The target is a metallopeptidase from Caldisphaera sp., possibly a single domain of it.

Target sequence: MIKYQKDIKLENLVRCVILSLNMDYIKQDNVFIIRSFNTKTKAVARIYSIPSAIRYVMKIEPIYVIEIISEKFDKLTYDEKVKVIIHELLHIPIGFTGGLRPHGDKVNERIVNKLFKKINLENCIY

Starting minibinder sequence: QSAEILLELSADDDDDDELHMFAAVFIAMFEMYQRAKRKLKENPNSKNGKELKERAKRYRRQLKAFFKLLAAMAEENPKFDSFLKSFAKLIKQ

Modelled complex:
Amino acid sequence: MIKYQKDIKLENLVRCVILSLNMDYIKQDNVFIIRSFNTKTKAVARIYSIPSAIRYVMKIEPIYVIEIISEKFDKLTYDEKVKVIIHELLHIPIGFTGGLRPHGDKVNERIVNKLFKKINLENCIY
Amino acid sequence: QSAEILLELSADDDDDDELHMFAAVFIAMFEMYQRAKRKLKENPNSKNGKELKERAKRYRRQLKAFFKLLAAMAEENPKFDSFLKSFAKLIKQ
């Protein structure tokens, strides 16, 4: 049985990363962080947006959901956890449009590592 | 307890991205509804009280519309059945 739970500490870490990287285009009230348990995915985390047709019919603004796969994420070191979070956040486009940036020039391990090297996590409690 | 609404899905042999996407969407929409209700309850006399009430009504209608969509999908794919039961319980409150 797949289980979803909210984790306030994890949510606070994600929001601290957003602030520390100056990702001002991210509307934080419209980004939701949730843990999952008992999934079969190979992923450590996933990001979802609502398909544009559904947003149009339901008349909702863009939102994003970052799913943290607990069984894989909890085995990571702190640094690895932060890199995973940076990776998922890079999928959010500058316009906060409700689309997702694909893997490629804007979303890859090299960019994640570059941002990780310069991020200041002094005020991030986890 | 202090965790938001716990949504449980029947575990299946497939890690279906579509099922996870709909679960994530529901959790987000339900959270938006709860925030609107909570803000209205905490500040009923605010100058934005009418807007908060209208927003909560809109979010509730959206949740019900989403439920109807999932009900139609469940007729074709029973993997959504446990999802519908969880949704119905949460929306009915």

All structures and effects described here come from computation, not from experiment.

## Variant 1: position 10

The replacement is S to G at position 10, a binder loop residue that grazes target M1 and I2. Our computational screen predicts essentially unchanged binding. Glycine makes no lasting contact, and the serine probably contributes little. The starting design remains the incumbent.

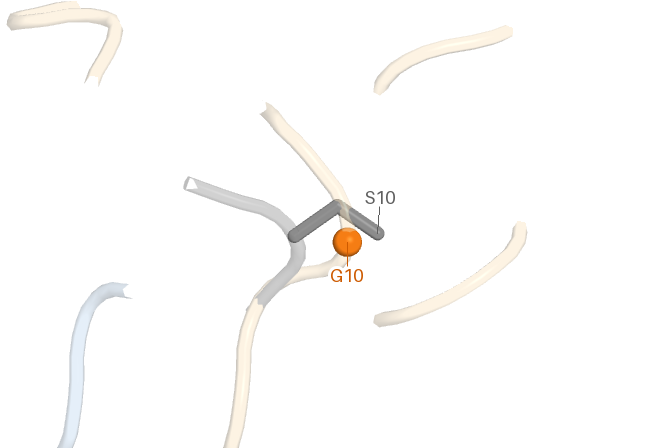
S to G at position 10, old side chain gray and new orange, with no target residue (blue elsewhere) close enough to draw. Dashes in these pictures mark polar contacts in a single prediction; the discussion ignores those that don't recur across predictions.

## Variant 2: position 4

E to W at position 4 changes a binder strand residue that brushes target K6. Expected effect on affinity: negligible, so the incumbent stays. Tryptophan rests against target Q5 while binder L6 shifts from Q5 to target K3, suggesting an even trade.

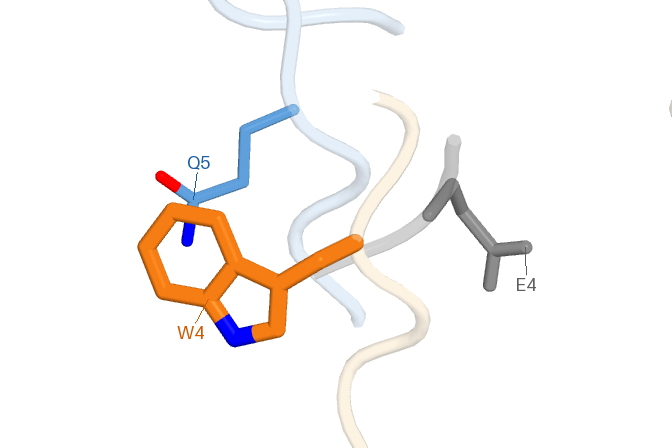
E to W at position 4 beside target Q5, with the old binder overlaid on the new pose.

## Variant 3: position 11

A to K at position 11 lengthens a loop residue that scarcely reaches target M1 and I2. With lysine in the sequence, predicted affinity is about the same, and the incumbent stands. Lysine only skims target M1 and K40, apparently adding no useful packing.

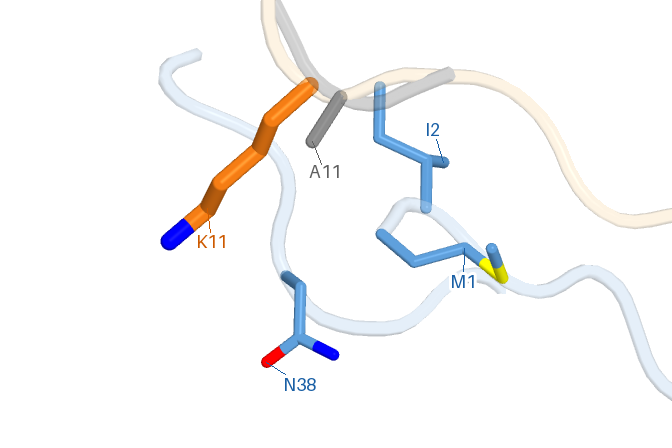
A to K at position 11, with target M1, I2 and N38.

## Variant 4: position 28

A to S at position 28 adds a hydroxyl where the binder's first helix meets target F32. The screen predicts weaker binding, so alanine stays. Serine still touches F32, but binder L7 and R35 lose hydrogen bonds to the target backbone. Burying a polar group against an aromatic ring may be the underlying cost.

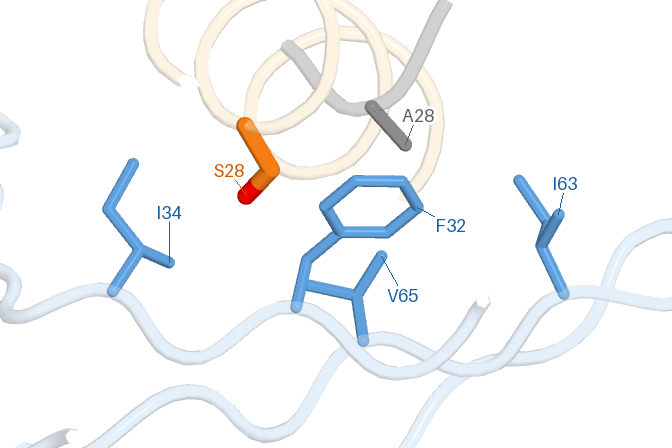
A to S at position 28, with target F32, I34, I63 and V65.

## Variant 5: position 29

M to P at position 29 replaces a first-helix residue lying against target M58. Predicted effect on affinity: strongly detrimental, and the incumbent is kept. The complex cannot be modelled reliably. Proline lacks the amide hydrogen needed for helical hydrogen bonding and probably distorts this helix.

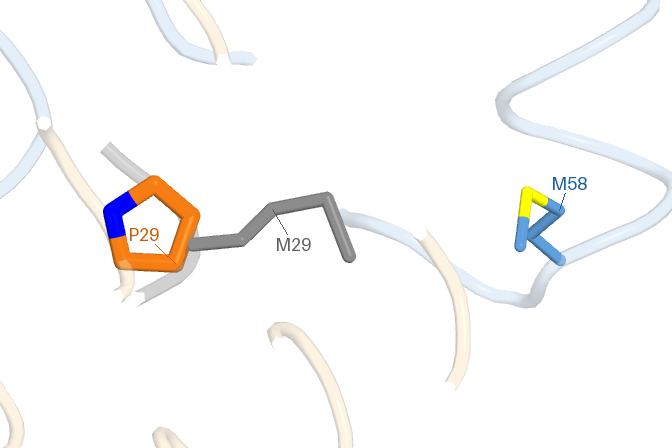
M to P at position 29, with target M58.

## Variant 6: position 35

R to I at position 35 removes a first-helix arginine that hydrogen-bonds to the backbone of target D29, touches target F32 and lies near the similarly charged target R15. Once isoleucine is in, affinity is expected to be lower, so arginine stays. The binder's placement becomes uncertain. Losing the hydrogen bond may outweigh any relief from repulsion.

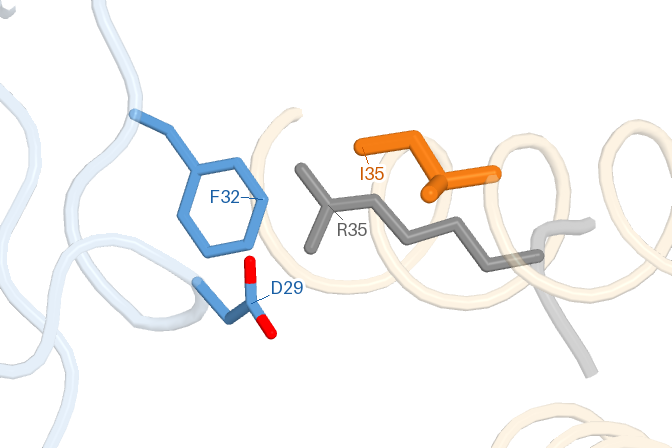
R to I at position 35, with target D29 and F32.

## Variant 7: position 13

D to E at position 13 extends a loop residue in marginal contact with target K40. In the screen, predicted binding hardly moves, and the incumbent holds. Glutamate finds no stable partner, so its extra reach appears unused.

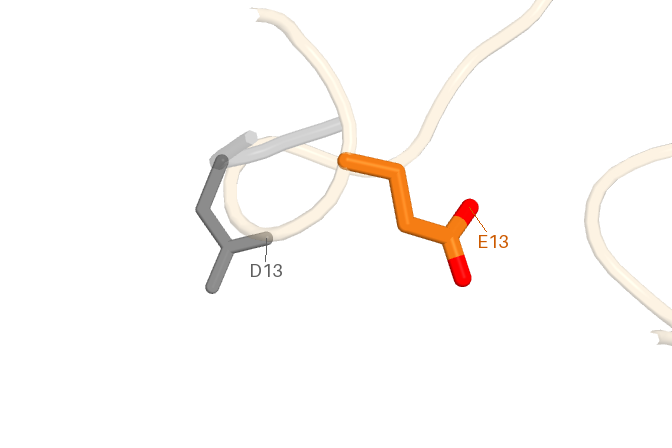
D to E at position 13, with the old binder overlaid on the new pose and no target residue near enough to draw.

## Variant 8: position 8

E to F at position 8 alters a strand residue resting on target M1. Effect on affinity: little or none expected, leaving the incumbent in place. The ring contacts target M1 and K3, but binder L6 loses its contact with target Q5, which may cancel the gain.

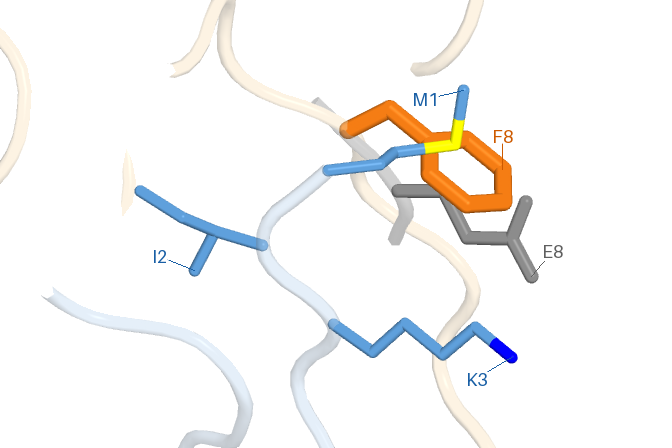
E to F at position 8, with target M1, I2 and K3.

## Variant 9: position 25

V to I at position 25 adds one carbon where the first helix presses on target I50. With isoleucine present, predicted affinity is much higher, and this variant becomes the incumbent.

Isoleucine keeps the I50 contact. Binder M32 now reaches target E61 and I63, and binder Y59 hydrogen-bonds to E61. Binder M29 leaves target M58, and binder R35 is no longer close to target R15. The larger side chain probably fills the hydrophobic surface better and settles the helices into a closer fit.

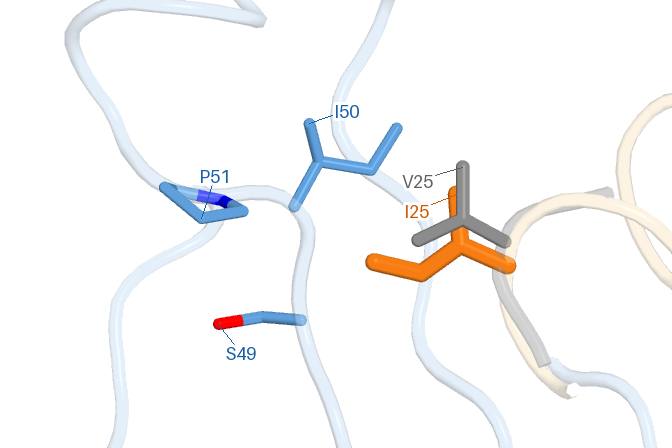
V to I at position 25, with target S49, I50 and P51.

## Variant 10: position 20

H to W at position 20 enlarges a first-helix residue that hydrogen-bonds to target Y4 and touches target I2, T39 and R46. The screen predicts far weaker binding, so histidine stays. No dependable bound arrangement emerges. The indole is probably too bulky to fit here while preserving the hydrogen bond.

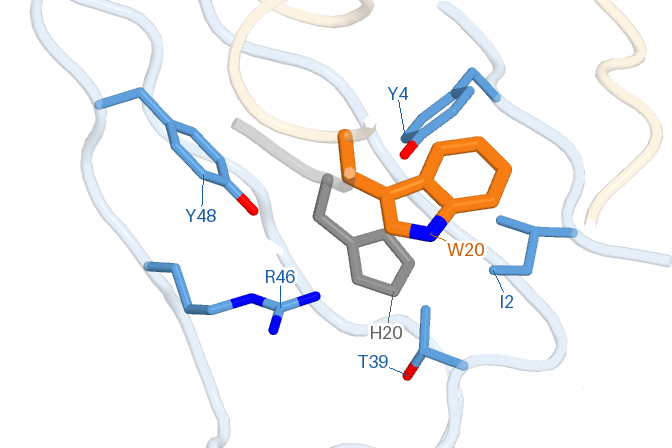
H to W at position 20, with target I2, Y4, T39, R46 and Y48.

## Variant 11: positions 23, 29 and 66

This variant combines A to E at position 23, M to N at position 29 and, in the second helix, F to I at position 66. The old residues touch target Y4, I60 and M58, respectively. Expected effect on affinity: severely detrimental, and none is kept. The modelled complex is unreliable. Polar groups on hydrophobic surfaces and the loss of an aromatic ring could each contribute.

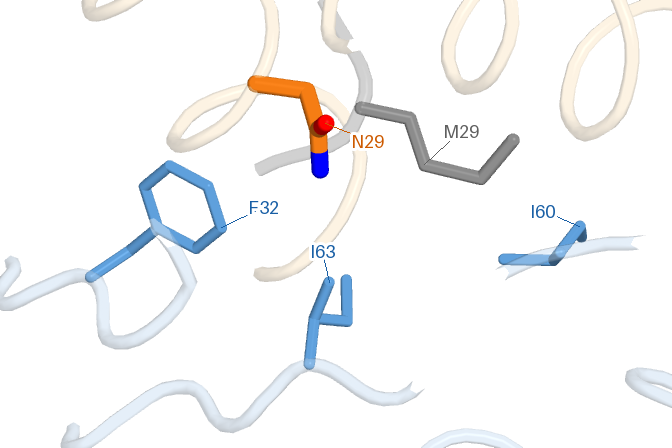
M to N at position 29, with target F32, I60 and I63.

## Variant 12: position 83

F to L at position 83 changes a third-helix residue with no persistent target contact. Once leucine is in the sequence, predicted affinity is higher, making this the incumbent. Leucine also stays off the target, though binder D14 gains a contact with target K40. The contacts do not clearly explain the gain, which may come from packing within the binder.

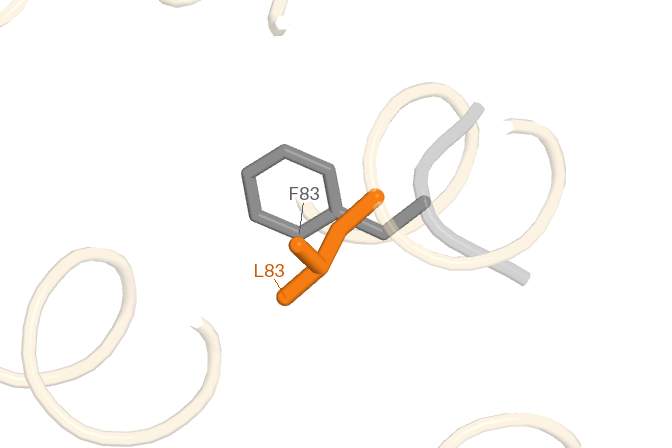
F to L at position 83, with no target residue close enough to show.

## Variant 13: positions 20, 25 and 31

The replacements are H to F at position 20, I to F at position 25 and E to A at position 31, all in the first helix. Binder H20 hydrogen-bonds to target Y4, binder I25 meets target I50, and binder E31 forms a salt bridge with target K6 while touching target F32.

The screen predicts much weaker binding, and the incumbent stands. The binder cannot be placed with confidence. Lost polar bonds and crowding at target I50 are plausible causes that this variant cannot separate.

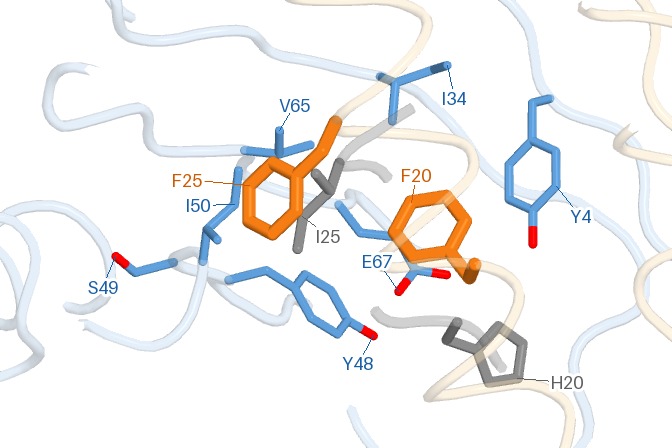
H to F at position 20 and I to F at position 25, with target residues including Y4, Y48 and I50.

## Variant 14: positions 10, 12 and 31

S to E at position 10 and D to P at position 12 change loop residues without stable target contacts. Alongside them, E to Q at position 31 removes the charge paired with target K6. Predicted effect on affinity: beneficial, and all three enter the incumbent.

Binder Q31 hydrogen-bonds to K6 and still touches target F32. Binder E10 meets target M1, and binder P12 grazes target K40. Along the strand, binder I5 gains target K3, and binder L6 gains target Y4 and I34. A stiffer loop and better-seated strand may help, but no single replacement can be credited.

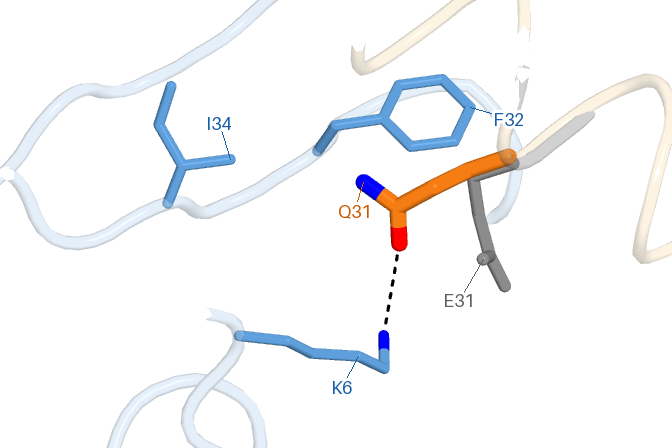
E to Q at position 31, with target K6, F32 and I34.

## Variant 15: position 17

D to Y at position 17 replaces the first-helix residue that forms a salt bridge with target R46. With tyrosine in place, expected affinity is similar, so aspartate stays. The ring lies against target R46 and Y48 while binder D15 takes over the salt bridge, which probably compensates.

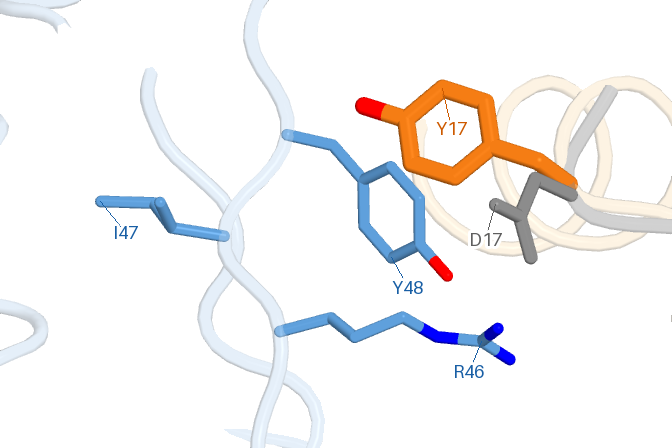
D to Y at position 17, with target R46, I47 and Y48.

## Variant 16: position 59

Y to I at position 59 replaces a second-helix residue that touches and hydrogen-bonds to target E61. The screen predicts roughly equal binding, and the incumbent remains. Isoleucine has no sustained target contact, but binder R55 forms a salt bridge with E61, possibly offsetting the loss.

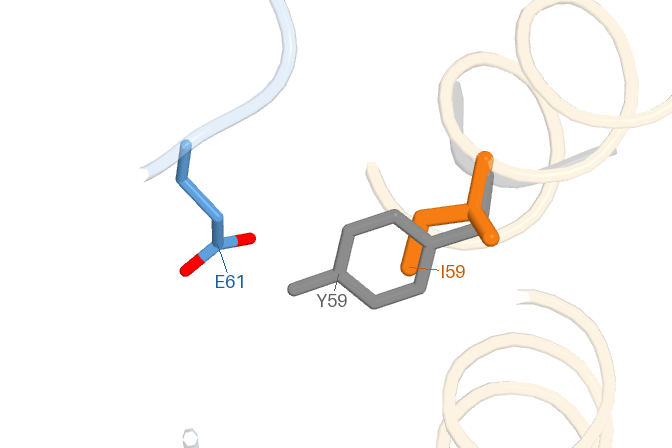
Y to I at position 59, with target E61.

## Variant 17: position 62

Q to V at position 62 shortens a second-helix residue that hydrogen-bonds to the backbone of target K59 and touches target I60. Expected effect on affinity: detrimental, so glutamine stays. Valine meets target M58 instead, and binder M21, F22 and M29 lose contacts with target P51, I54 and I60, respectively. The glutamine amide likely anchors this edge of the interface.

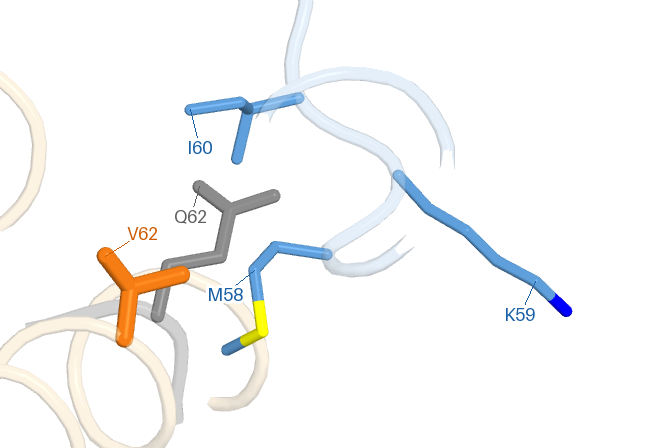
Q to V at position 62, with target M58, K59 and I60.

## Variant 18: positions 7, 28 and 62

This variant joins L to I at position 7, A to Y at position 28 and Q to H at position 62. Binder L7 pairs backbone to backbone with target Y4, binder A28 sits against target F32, and binder Q62 holds the backbone of target K59. With all three in the sequence, predicted affinity is far lower, and none is retained. No trustworthy complex results. Tyrosine may overfill the alanine's space, although its effect is not isolated.

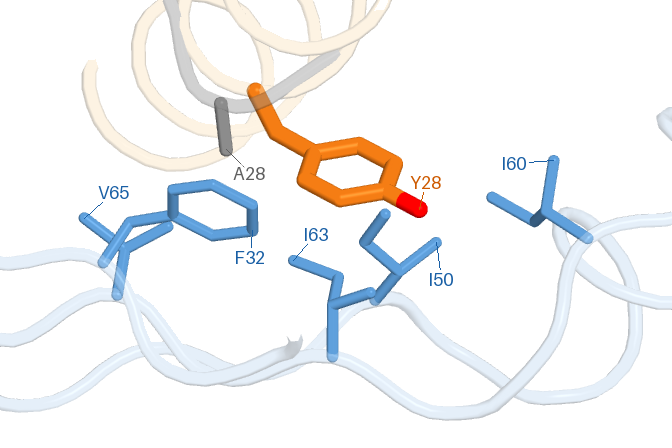
A to Y at position 28, with target F32, I50, I60, I63 and V65.

## The resulting design

Variant 14 is the best overall and is predicted to bind far better than the start. It carries S to E at position 10, D to P at position 12, V to I at position 25, E to Q at position 31 and F to L at position 83.

Final sequence: QSAEILLELEAPDDDDDELHMFAAIFIAMFQMYQRAKRKLKENPNSKNGKELKERAKRYRRQLKAFFKLLAAMAEENPKFDSLLKSFAKLIKQ

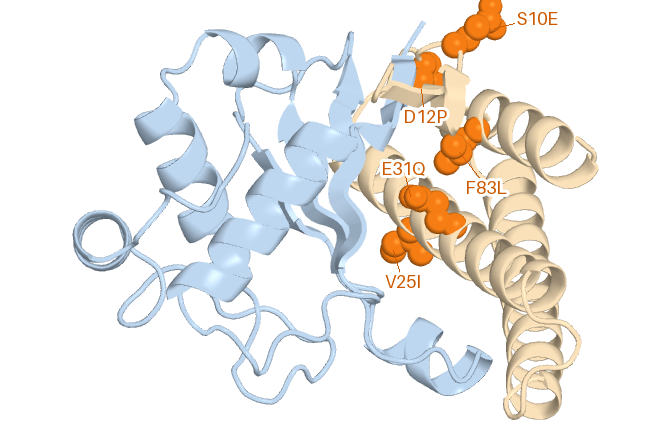
The final complex, with the target pale blue, the binder pale orange and side chains that differ from the start as orange spheres.

## What this target wants

The predictions favor a binder strand paired with the backbone of target I2, Y4 and K6, beside a helix that closely fits the hydrophobic surface around target F32, Y48 and I50. On that helix they favor isoleucine at 25, alanine at 28, and a nonpolar, helix-compatible residue such as methionine at 29.

They also favor hydrogen-bonding side chains around this core: binder H20 to target Y4, binder Q31 to target K6, and binder R35 and Q62 to the target backbone. Binder positions 4, 8, 10, 11, 13, 17 and 59 appear more tolerant, and leucine is preferred to phenylalanine at 83, outside the interface.

The predictions argue against tryptophan at binder position 20, serine at 28, proline at 29, and branched hydrophobic residues in place of the backbone-binding side chains at 35 and 62.